Designing a minibinder against an Rrf2 family regulator

The target is an Rrf2 family transcriptional regulator from Lachnospiraceae.

Target sequence: MIDSQKSAIGHEKSAIYIMKSTIAQQKYNEPSKANILKVYDVIEKNQIFGTRKIAEILDCSPSTARAVMTKLRDMEVVKAVNGKGKGKYVFID

Starting binder: SSARELAEKLKKEFGISLREFYEVFKEIAELIPSDKFRRLVEEYERLEKSGASEFELIESLLKNLEFLAKFFPGFSKMVKRFKKVVKENQ

Computed backbone of the complex, before any changes:
Amino acid sequence: MIDSQKSAIGHEKSAIYIMKSTIAQQKYNEPSKANILKVYDVIEKNQIFGTRKIAEILDCSPSTARAVMTKLRDMEVVKAVNGKGKGKYVFID
Amino acid sequence: SSARELAEKLKKEFGISLREFYEVFKEIAELIPSDKFRRLVEEYERLEKSGASEFELIESLLKNLEFLAKFFPGFSKMVKRFKKVVKENQ
């Protein structure tokens, strides 16, 4: 985690400050973001995957993999794939 | 409109140059663990070195913003503003 405390910068707002603070706030508030980005990094475009693949990518427990999948669904970055059984998804692109 | 005019309009809208956008994205690429994002960011420098037009540089930067908006919703407004400037100048 990037853990620098930054005091408020007066009333001046710049695109740089906004971009950097957006990243810092999201990483601080959602520590699972690193896992999500790693899964996205490994999964190929249009690859159908489930929690077993997530557990493989992250080298984690099945319960951790299920939590990551739940987060991906909550963020609406994956969609369910019909006809491939329950629990199969693809990234939306 | 010309590529130079679009780059100037983006600078007016956001207060930073195309190069400054790239430098921020490089910084962000060091902060988030994504090889895909790092490769997208590196395309700007490749295009610049090859003499690509500002249109190609701008498209590269937009792809970086779109990637970030997918996983960091706080970027969604910036993507919309960026796209609006680009669309209004074609």

All structures and outcomes here come from computer prediction, and none from an assay.

1. The binder takes two mutations, Pro33 to Ser and Phe71 to Ser, and underperforms the starting design badly in silico. Pro33 lay against the target's Ala34 and Leu37, and Phe71, in helix 4, against its Ile36, Leu37, Tyr40 and Val77. The mutant cannot be placed confidently. Lost nonpolar contact is a likely cause, though neither mutation can be singled out.

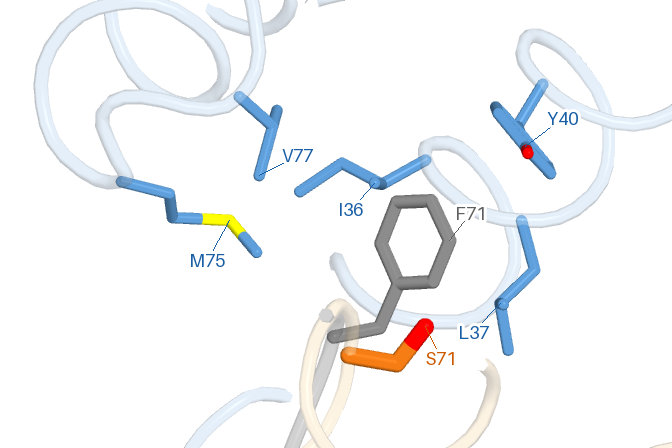
Phe71 to Ser, overlaid on the earlier pose, with the old side chain gray, the new one orange and the target's Ile36, Leu37, Tyr40, Met75 and Val77 blue. Each close-up shows one of several predicted models, with close polar atoms joined by dashes; the text follows the consensus of the predictions, so the two can differ.

2. Changing the binder's loop residue Pro73 to Gly outperforms the starting design in silico. Proline only grazed the target's Gln26, whereas glycine forms a backbone hydrogen bond to it, perhaps because the loop is freer. The binder's Ile28 and Ser34 also gain contact with the target's Met19 and Leu37, respectively. This mutant becomes the incumbent.

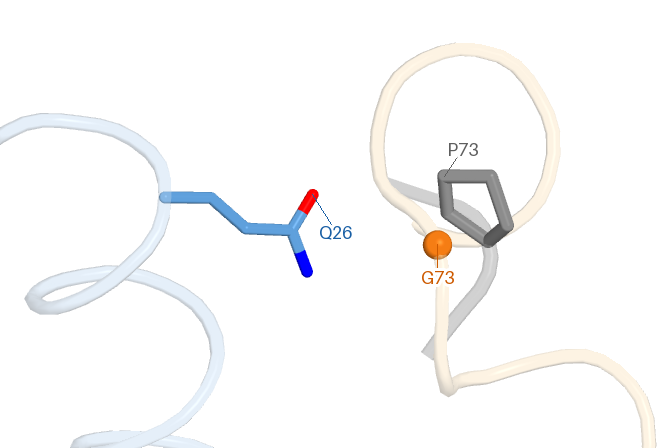
Pro73 to Gly, beside the target's Gln26.

3. Lys70 to Phe, in binder helix 4, underperforms the incumbent by a wide margin. Both side chains touch the target's Val77, but only lysine hydrogen-bonds to the backbone of its Ile92. The ring has no donor to offer, which may explain the result, and binder residues 31, 33 and 34 lose contacts too.

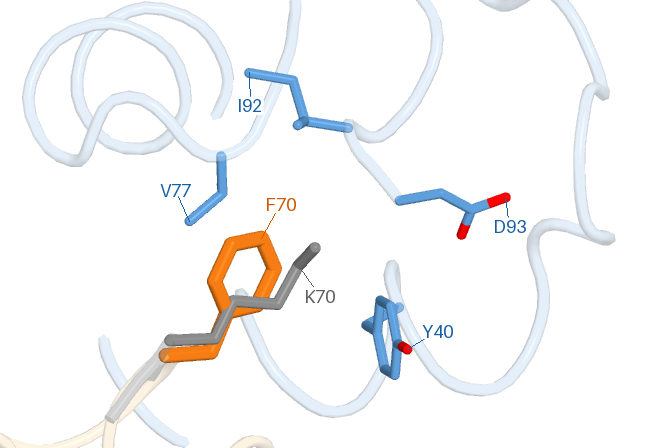
Lys70 to Phe, with the target's Tyr40, Val77, Ile92 and Asp93.

4. With Leu31 to Asn in helix 2, the binder greatly underperforms in silico. The backbone hydrogen bond to the target's Lys27 disappears, and asparagine merely brushes its Ala24 and Tyr28. The binder shifts, making some new contacts but drawing its Phe21, Val24 and Ile28 off the target's Met19. A short polar side chain seems unable to hold this helix in place.

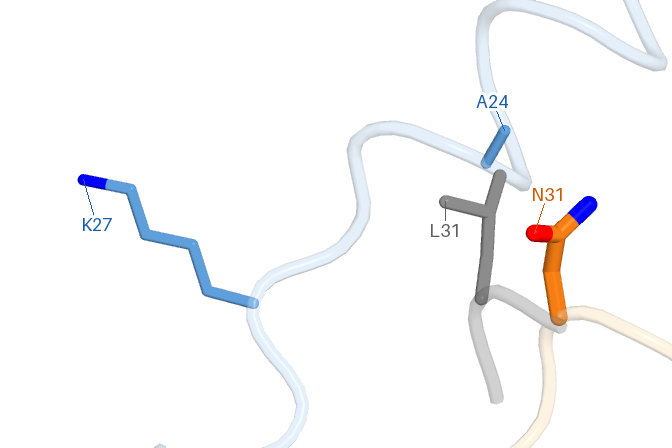
Leu31 to Asn, near the target's Ala24 and Lys27.

5. Phe71 to Val, alone, leaves the binder heavily underperforming the incumbent. No reliable pose emerges. Valine is nonpolar but probably too small to span the target's Ile36, Leu37, Tyr40 and Val77 as the ring does.

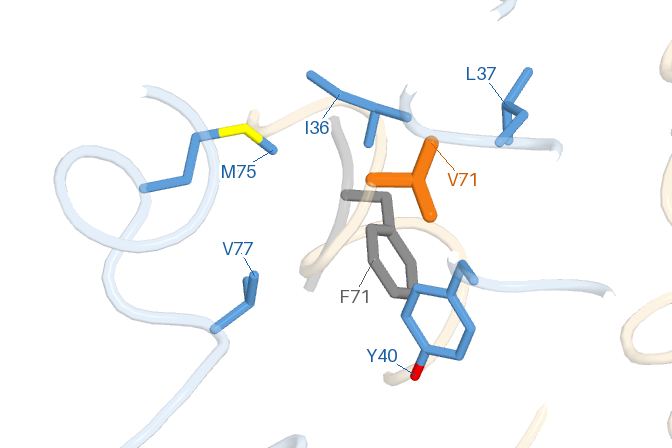
Phe71 to Val, among the target's Ile36, Leu37, Tyr40, Met75 and Val77.

6. The mutant with Glu20 to Met, in binder helix 2, underperforms sharply. Glutamate formed a salt bridge with the target's Lys13, while uncharged methionine only skims its Ile16. Binder contacts with the target's Met19 and Lys27 also go, suggesting that the charge pair helped seat the helix.

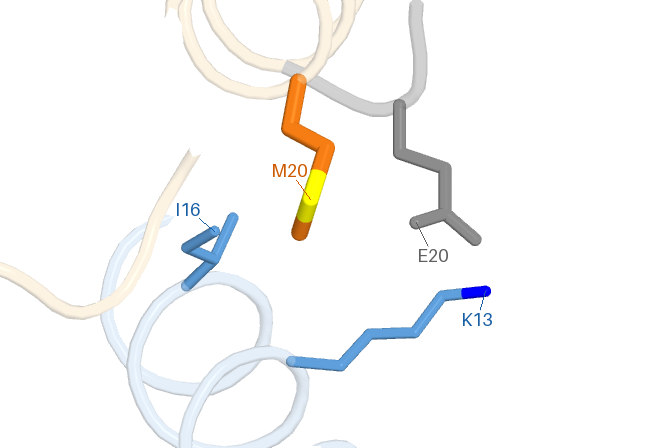
Glu20 to Met, with the target's Lys13 and Ile16.

7. Leu31 to Met outperforms the incumbent in silico and replaces it. The binder keeps its backbone hydrogen bond to the target's Lys27 and adds side-chain contact with the target's Ile23 and Ala24. Long, flexible and nonpolar, methionine appears to reach a surface that neither leucine nor asparagine covers well.

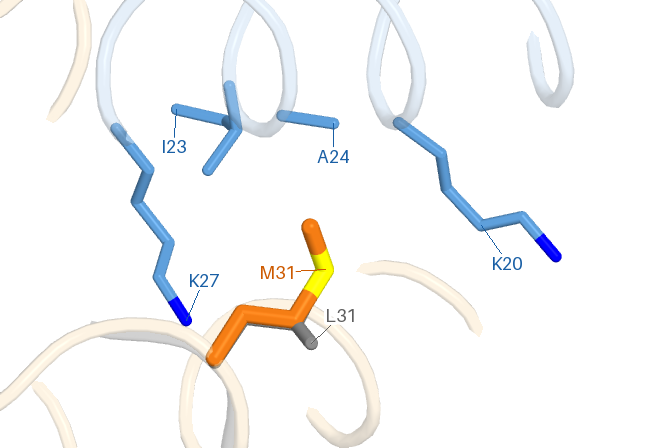
Leu31 to Met, with the target's Lys20, Ile23, Ala24 and Lys27.

8. Lys12 to Tyr, in binder helix 1, underperforms severely. Neither side chain touches the target consistently, so local contacts do not explain this. Elsewhere, the binder's Phe72 gains the target's Tyr28, while binder residues 31, 33 and 34 lose their contacts with its Lys27, Ala34 and Leu37.

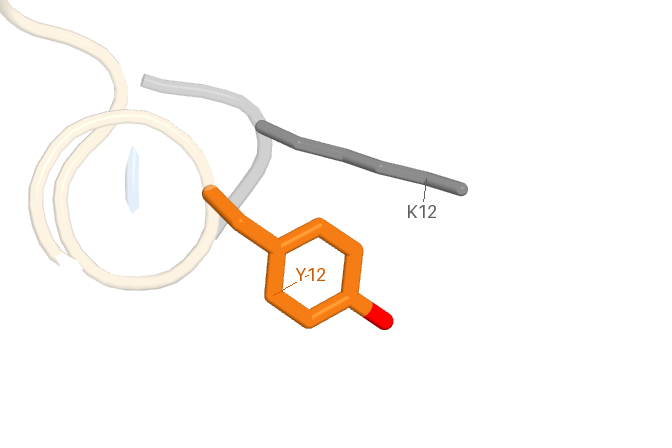
Lys12 to Tyr, with no target residue near enough to draw.

9. Mutating the binder's Phe71 to Ile yields a design that underperforms by a long way. Isoleucine retains the backbone hydrogen bond to the target's Lys33 and contact with its Ile36, Leu37 and Tyr40, but misses Val77. The binder's Val24 and Ser34 also lose contacts. Taken with the valine mutant, this suggests that the site needs the ring's reach as well as its nonpolar character.

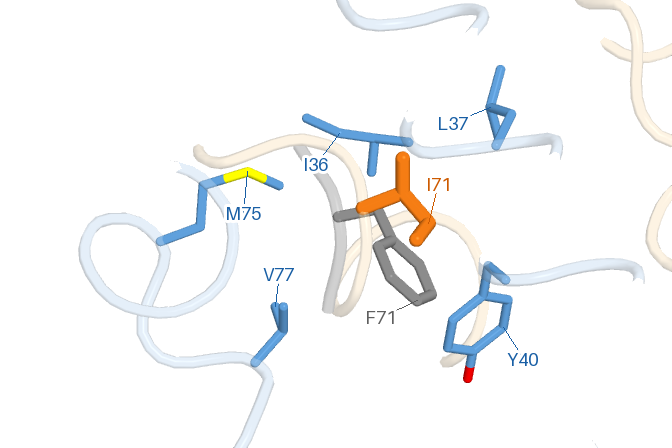
Phe71 to Ile, among the target's Ile36, Leu37, Tyr40, Met75 and Val77.

10. Together, Phe14 to Lys and Phe67 to Gln underperform drastically in silico. The binder's Phe14, in helix 1, hardly met the target's Ala15, while Phe67, in helix 4, rested on its Leu37 and Tyr40. The mutant has no dependable placement. Two polar replacements could harm the interface or the binder's own fold, and their effects cannot be separated.

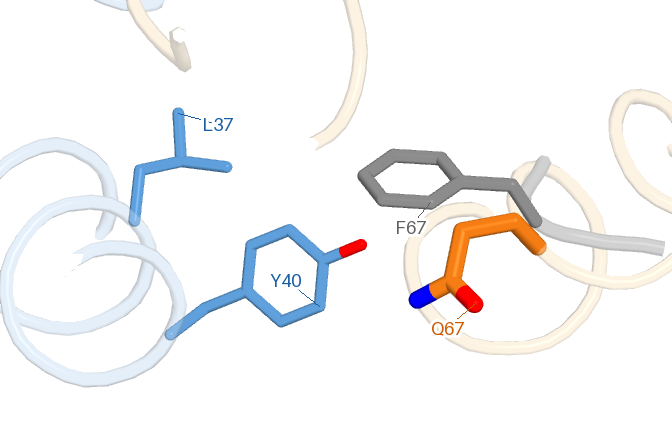
Phe67 to Gln, beside the target's Leu37 and Tyr40.

11. Phe75 to Tyr, in binder helix 5, underperforms the incumbent by a large margin. Phenylalanine sat against the target's Met19, Thr22 and Ile23, and with tyrosine the complex is no longer predicted confidently. The added hydroxyl may lack room or a hydrogen-bonding partner on this largely nonpolar patch.

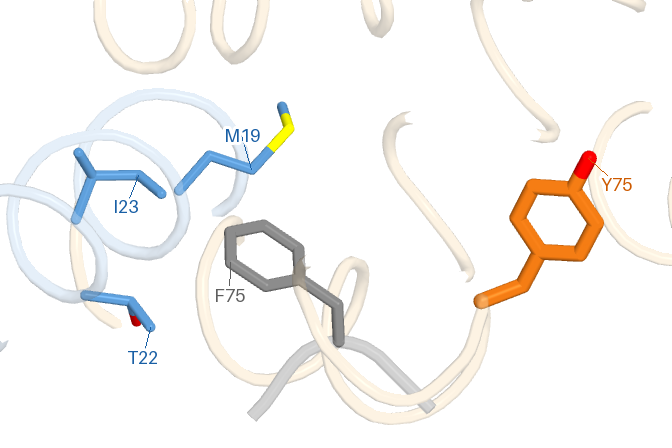
Phe75 to Tyr, overlaid on the earlier pose, with the target's Met19, Thr22 and Ile23.

12. A binder carrying Glu20 to Gln and Ser34 to Thr strongly underperforms. In the current incumbent, Glu20 has no stable target contact, while the loop residue Ser34 touches the target's Leu37 and hydrogen-bonds to its Asp41. The mutant's pose is uncertain. Threonine's extra methyl might crowd the loop, or the lost charge might matter, but the pair does not tell us which.

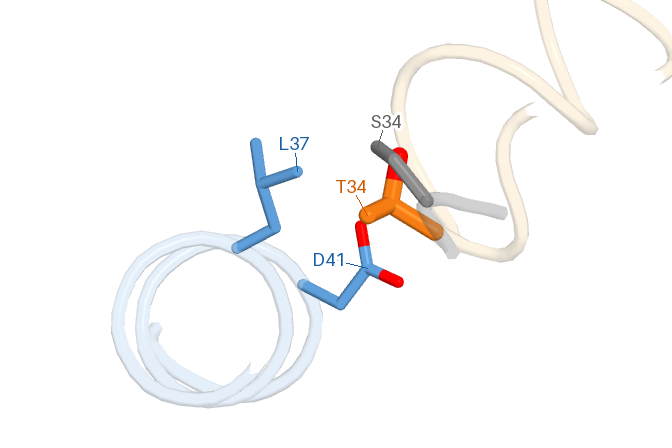
Ser34 to Thr, overlaid on the earlier pose, with the target's Leu37 and Asp41.

13. Phe72 to Glu, in the binder loop after helix 4, underperforms markedly in silico, falling far behind. The ring contacted the target's Ile23, Gln26, Lys33 and Leu37. Glutamate hydrogen-bonds to the target's Gln26 and Tyr28 and forms a salt bridge with its Lys33, but leaves Ile23 and Leu37. The new polar bonds apparently cannot repay the lost nonpolar packing.

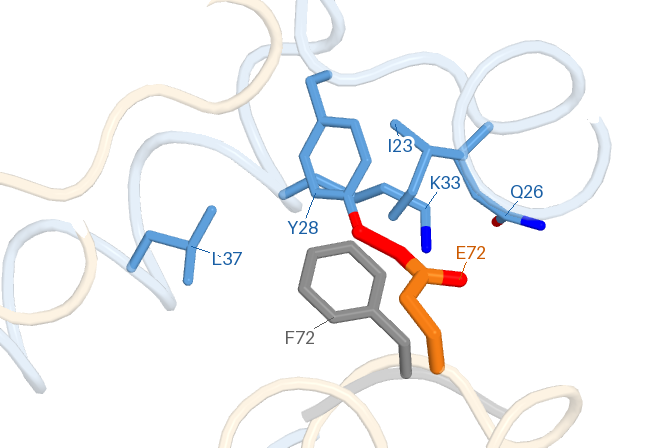
Phe72 to Glu, with the target's Ile23, Gln26, Tyr28, Lys33 and Leu37.

14. Phe72 to Asn underperforms too, though less severely. The binder's asparagine touches the target's Gln26 and hydrogen-bonds to its Tyr28 and the backbone of Thr22, again giving up Ile23 and Leu37. A neutral side chain may be easier to accommodate than a charged one, but neither replaces the ring.

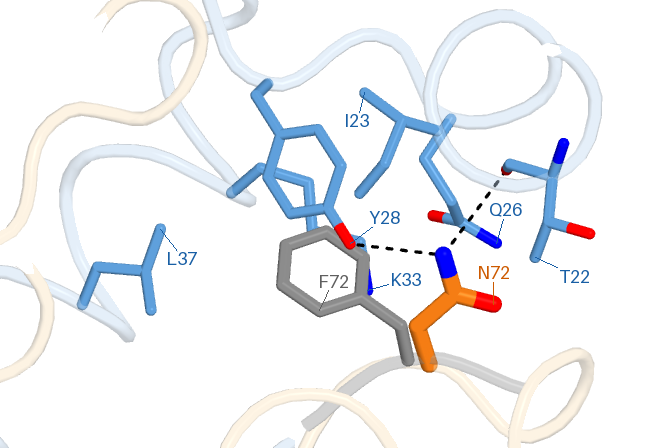
Phe72 to Asn, with the target's Thr22, Ile23, Gln26, Tyr28, Lys33 and Leu37.

15. Combining Ile28 to Val with Phe75 to Arg makes the binder underperform enormously. Both original residues covered the target's Met19 and Ile23, and no trustworthy pose remains. Shortening one side chain and putting a charge on the other plausibly spoils this nonpolar contact, though each mutation's share is unknown.

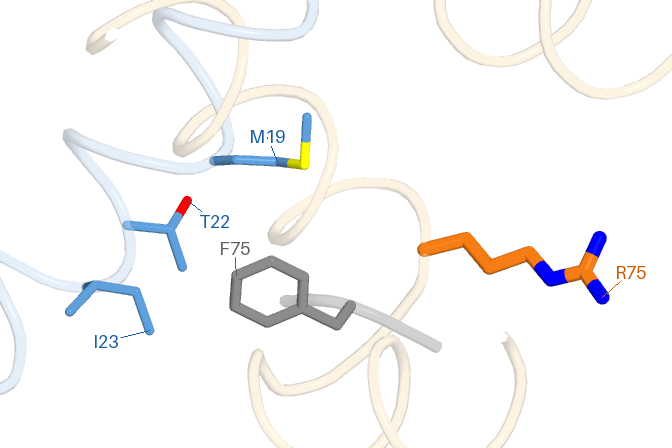
Phe75 to Arg, overlaid on the earlier pose, with the target's Met19, Thr22 and Ile23.

16. The mutant with Asp35 to Lys and Asn64 to Leu outperforms in silico and takes over as the incumbent. In binder helix 3, Asp35 placed a negative charge near the target's Asp41. Lysine removes that repulsion, keeps the backbone hydrogen bond and lies against Asp41. Position 64, in helix 4, makes no lasting target contact with either residue. Charge relief is an attractive explanation, but neither mutation is tested alone.

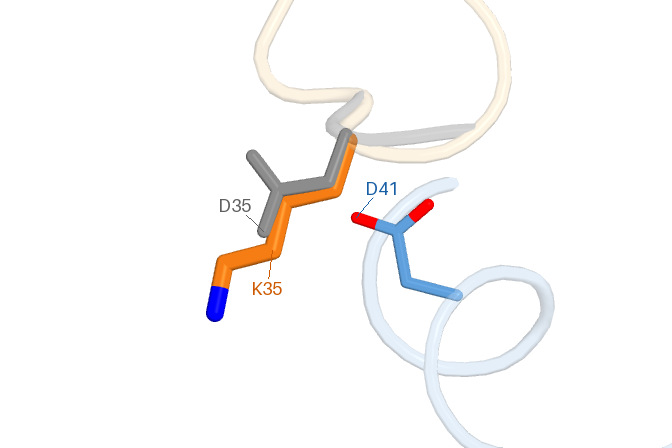
Asp35 to Lys, beside the target's Asp41.

17. Gly15 to His, in the binder's first loop, runs about level with the incumbent and is not kept. Glycine scarcely reached the target's His11 and Glu12, whereas histidine touches both and hydrogen-bonds to His11. The binder's Ile16 meanwhile loses the target's Ala15, which may offset the gain.

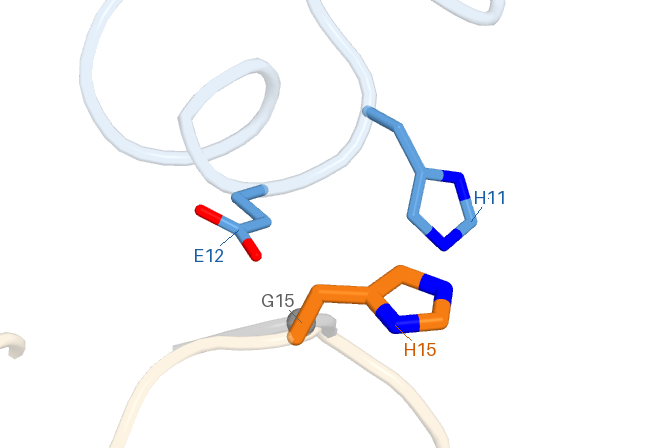
Gly15 to His, with the target's His11 and Glu12.

The best design overall carries Pro73 to Gly, Leu31 to Met, Asp35 to Lys and Asn64 to Leu. It far outperforms the starting binder in silico, and its interface is predicted with confidence.

Final binder: SSARELAEKLKKEFGISLREFYEVFKEIAEMIPSKKFRRLVEEYERLEKSGASEFELIESLLKLLEFLAKFFGGFSKMVKRFKKVVKENQ

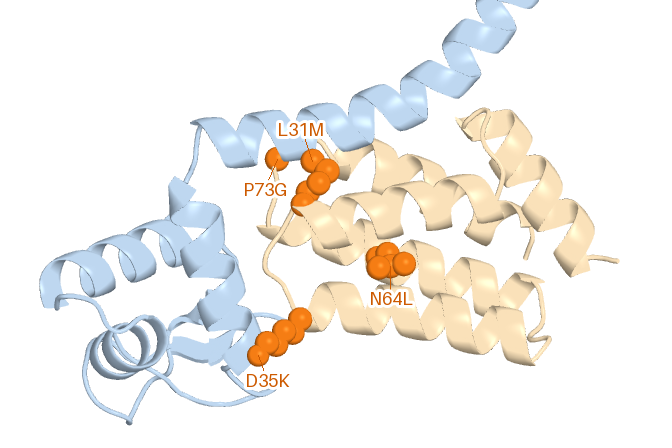
The final complex, with the target pale blue, the binder pale orange and the side chains that differ from the start as orange spheres.

The predictions favor nonpolar cover over two target patches. Around the target's Ile16, Met19 and Ile23, the binder supplies Ile16, Phe21, Val24, Phe25, Ile28, Phe75 and Met78, with Met31 extending to the target's Ala24. The target's Ile36, Leu37, Tyr40 and Val77 take the binder's Phe71, supported by Phe67, while Phe72 bridges the patches.

At the edges, the predictions favor a glycine at binder position 73, bonding to the target's Gln26, and a lysine at 70, bonding to its Ile92 backbone. The binder's Glu27 pairs with the target's Lys20, and Lys36 bonds to the backbone of its Tyr40 and Ile43. Lysine also appears preferable to aspartate at binder position 35, near the target's Asp41, although that change comes only with Leu64.

The predictions argue against smaller side chains at binder position 71, polar ones at 31 or 72, tyrosine at 75, phenylalanine at 70 and methionine at 20. Extra hydrogen bonds are not expected to compensate for uncovering the nonpolar patches, and even a position with no target contact, such as 12, may not be free to change.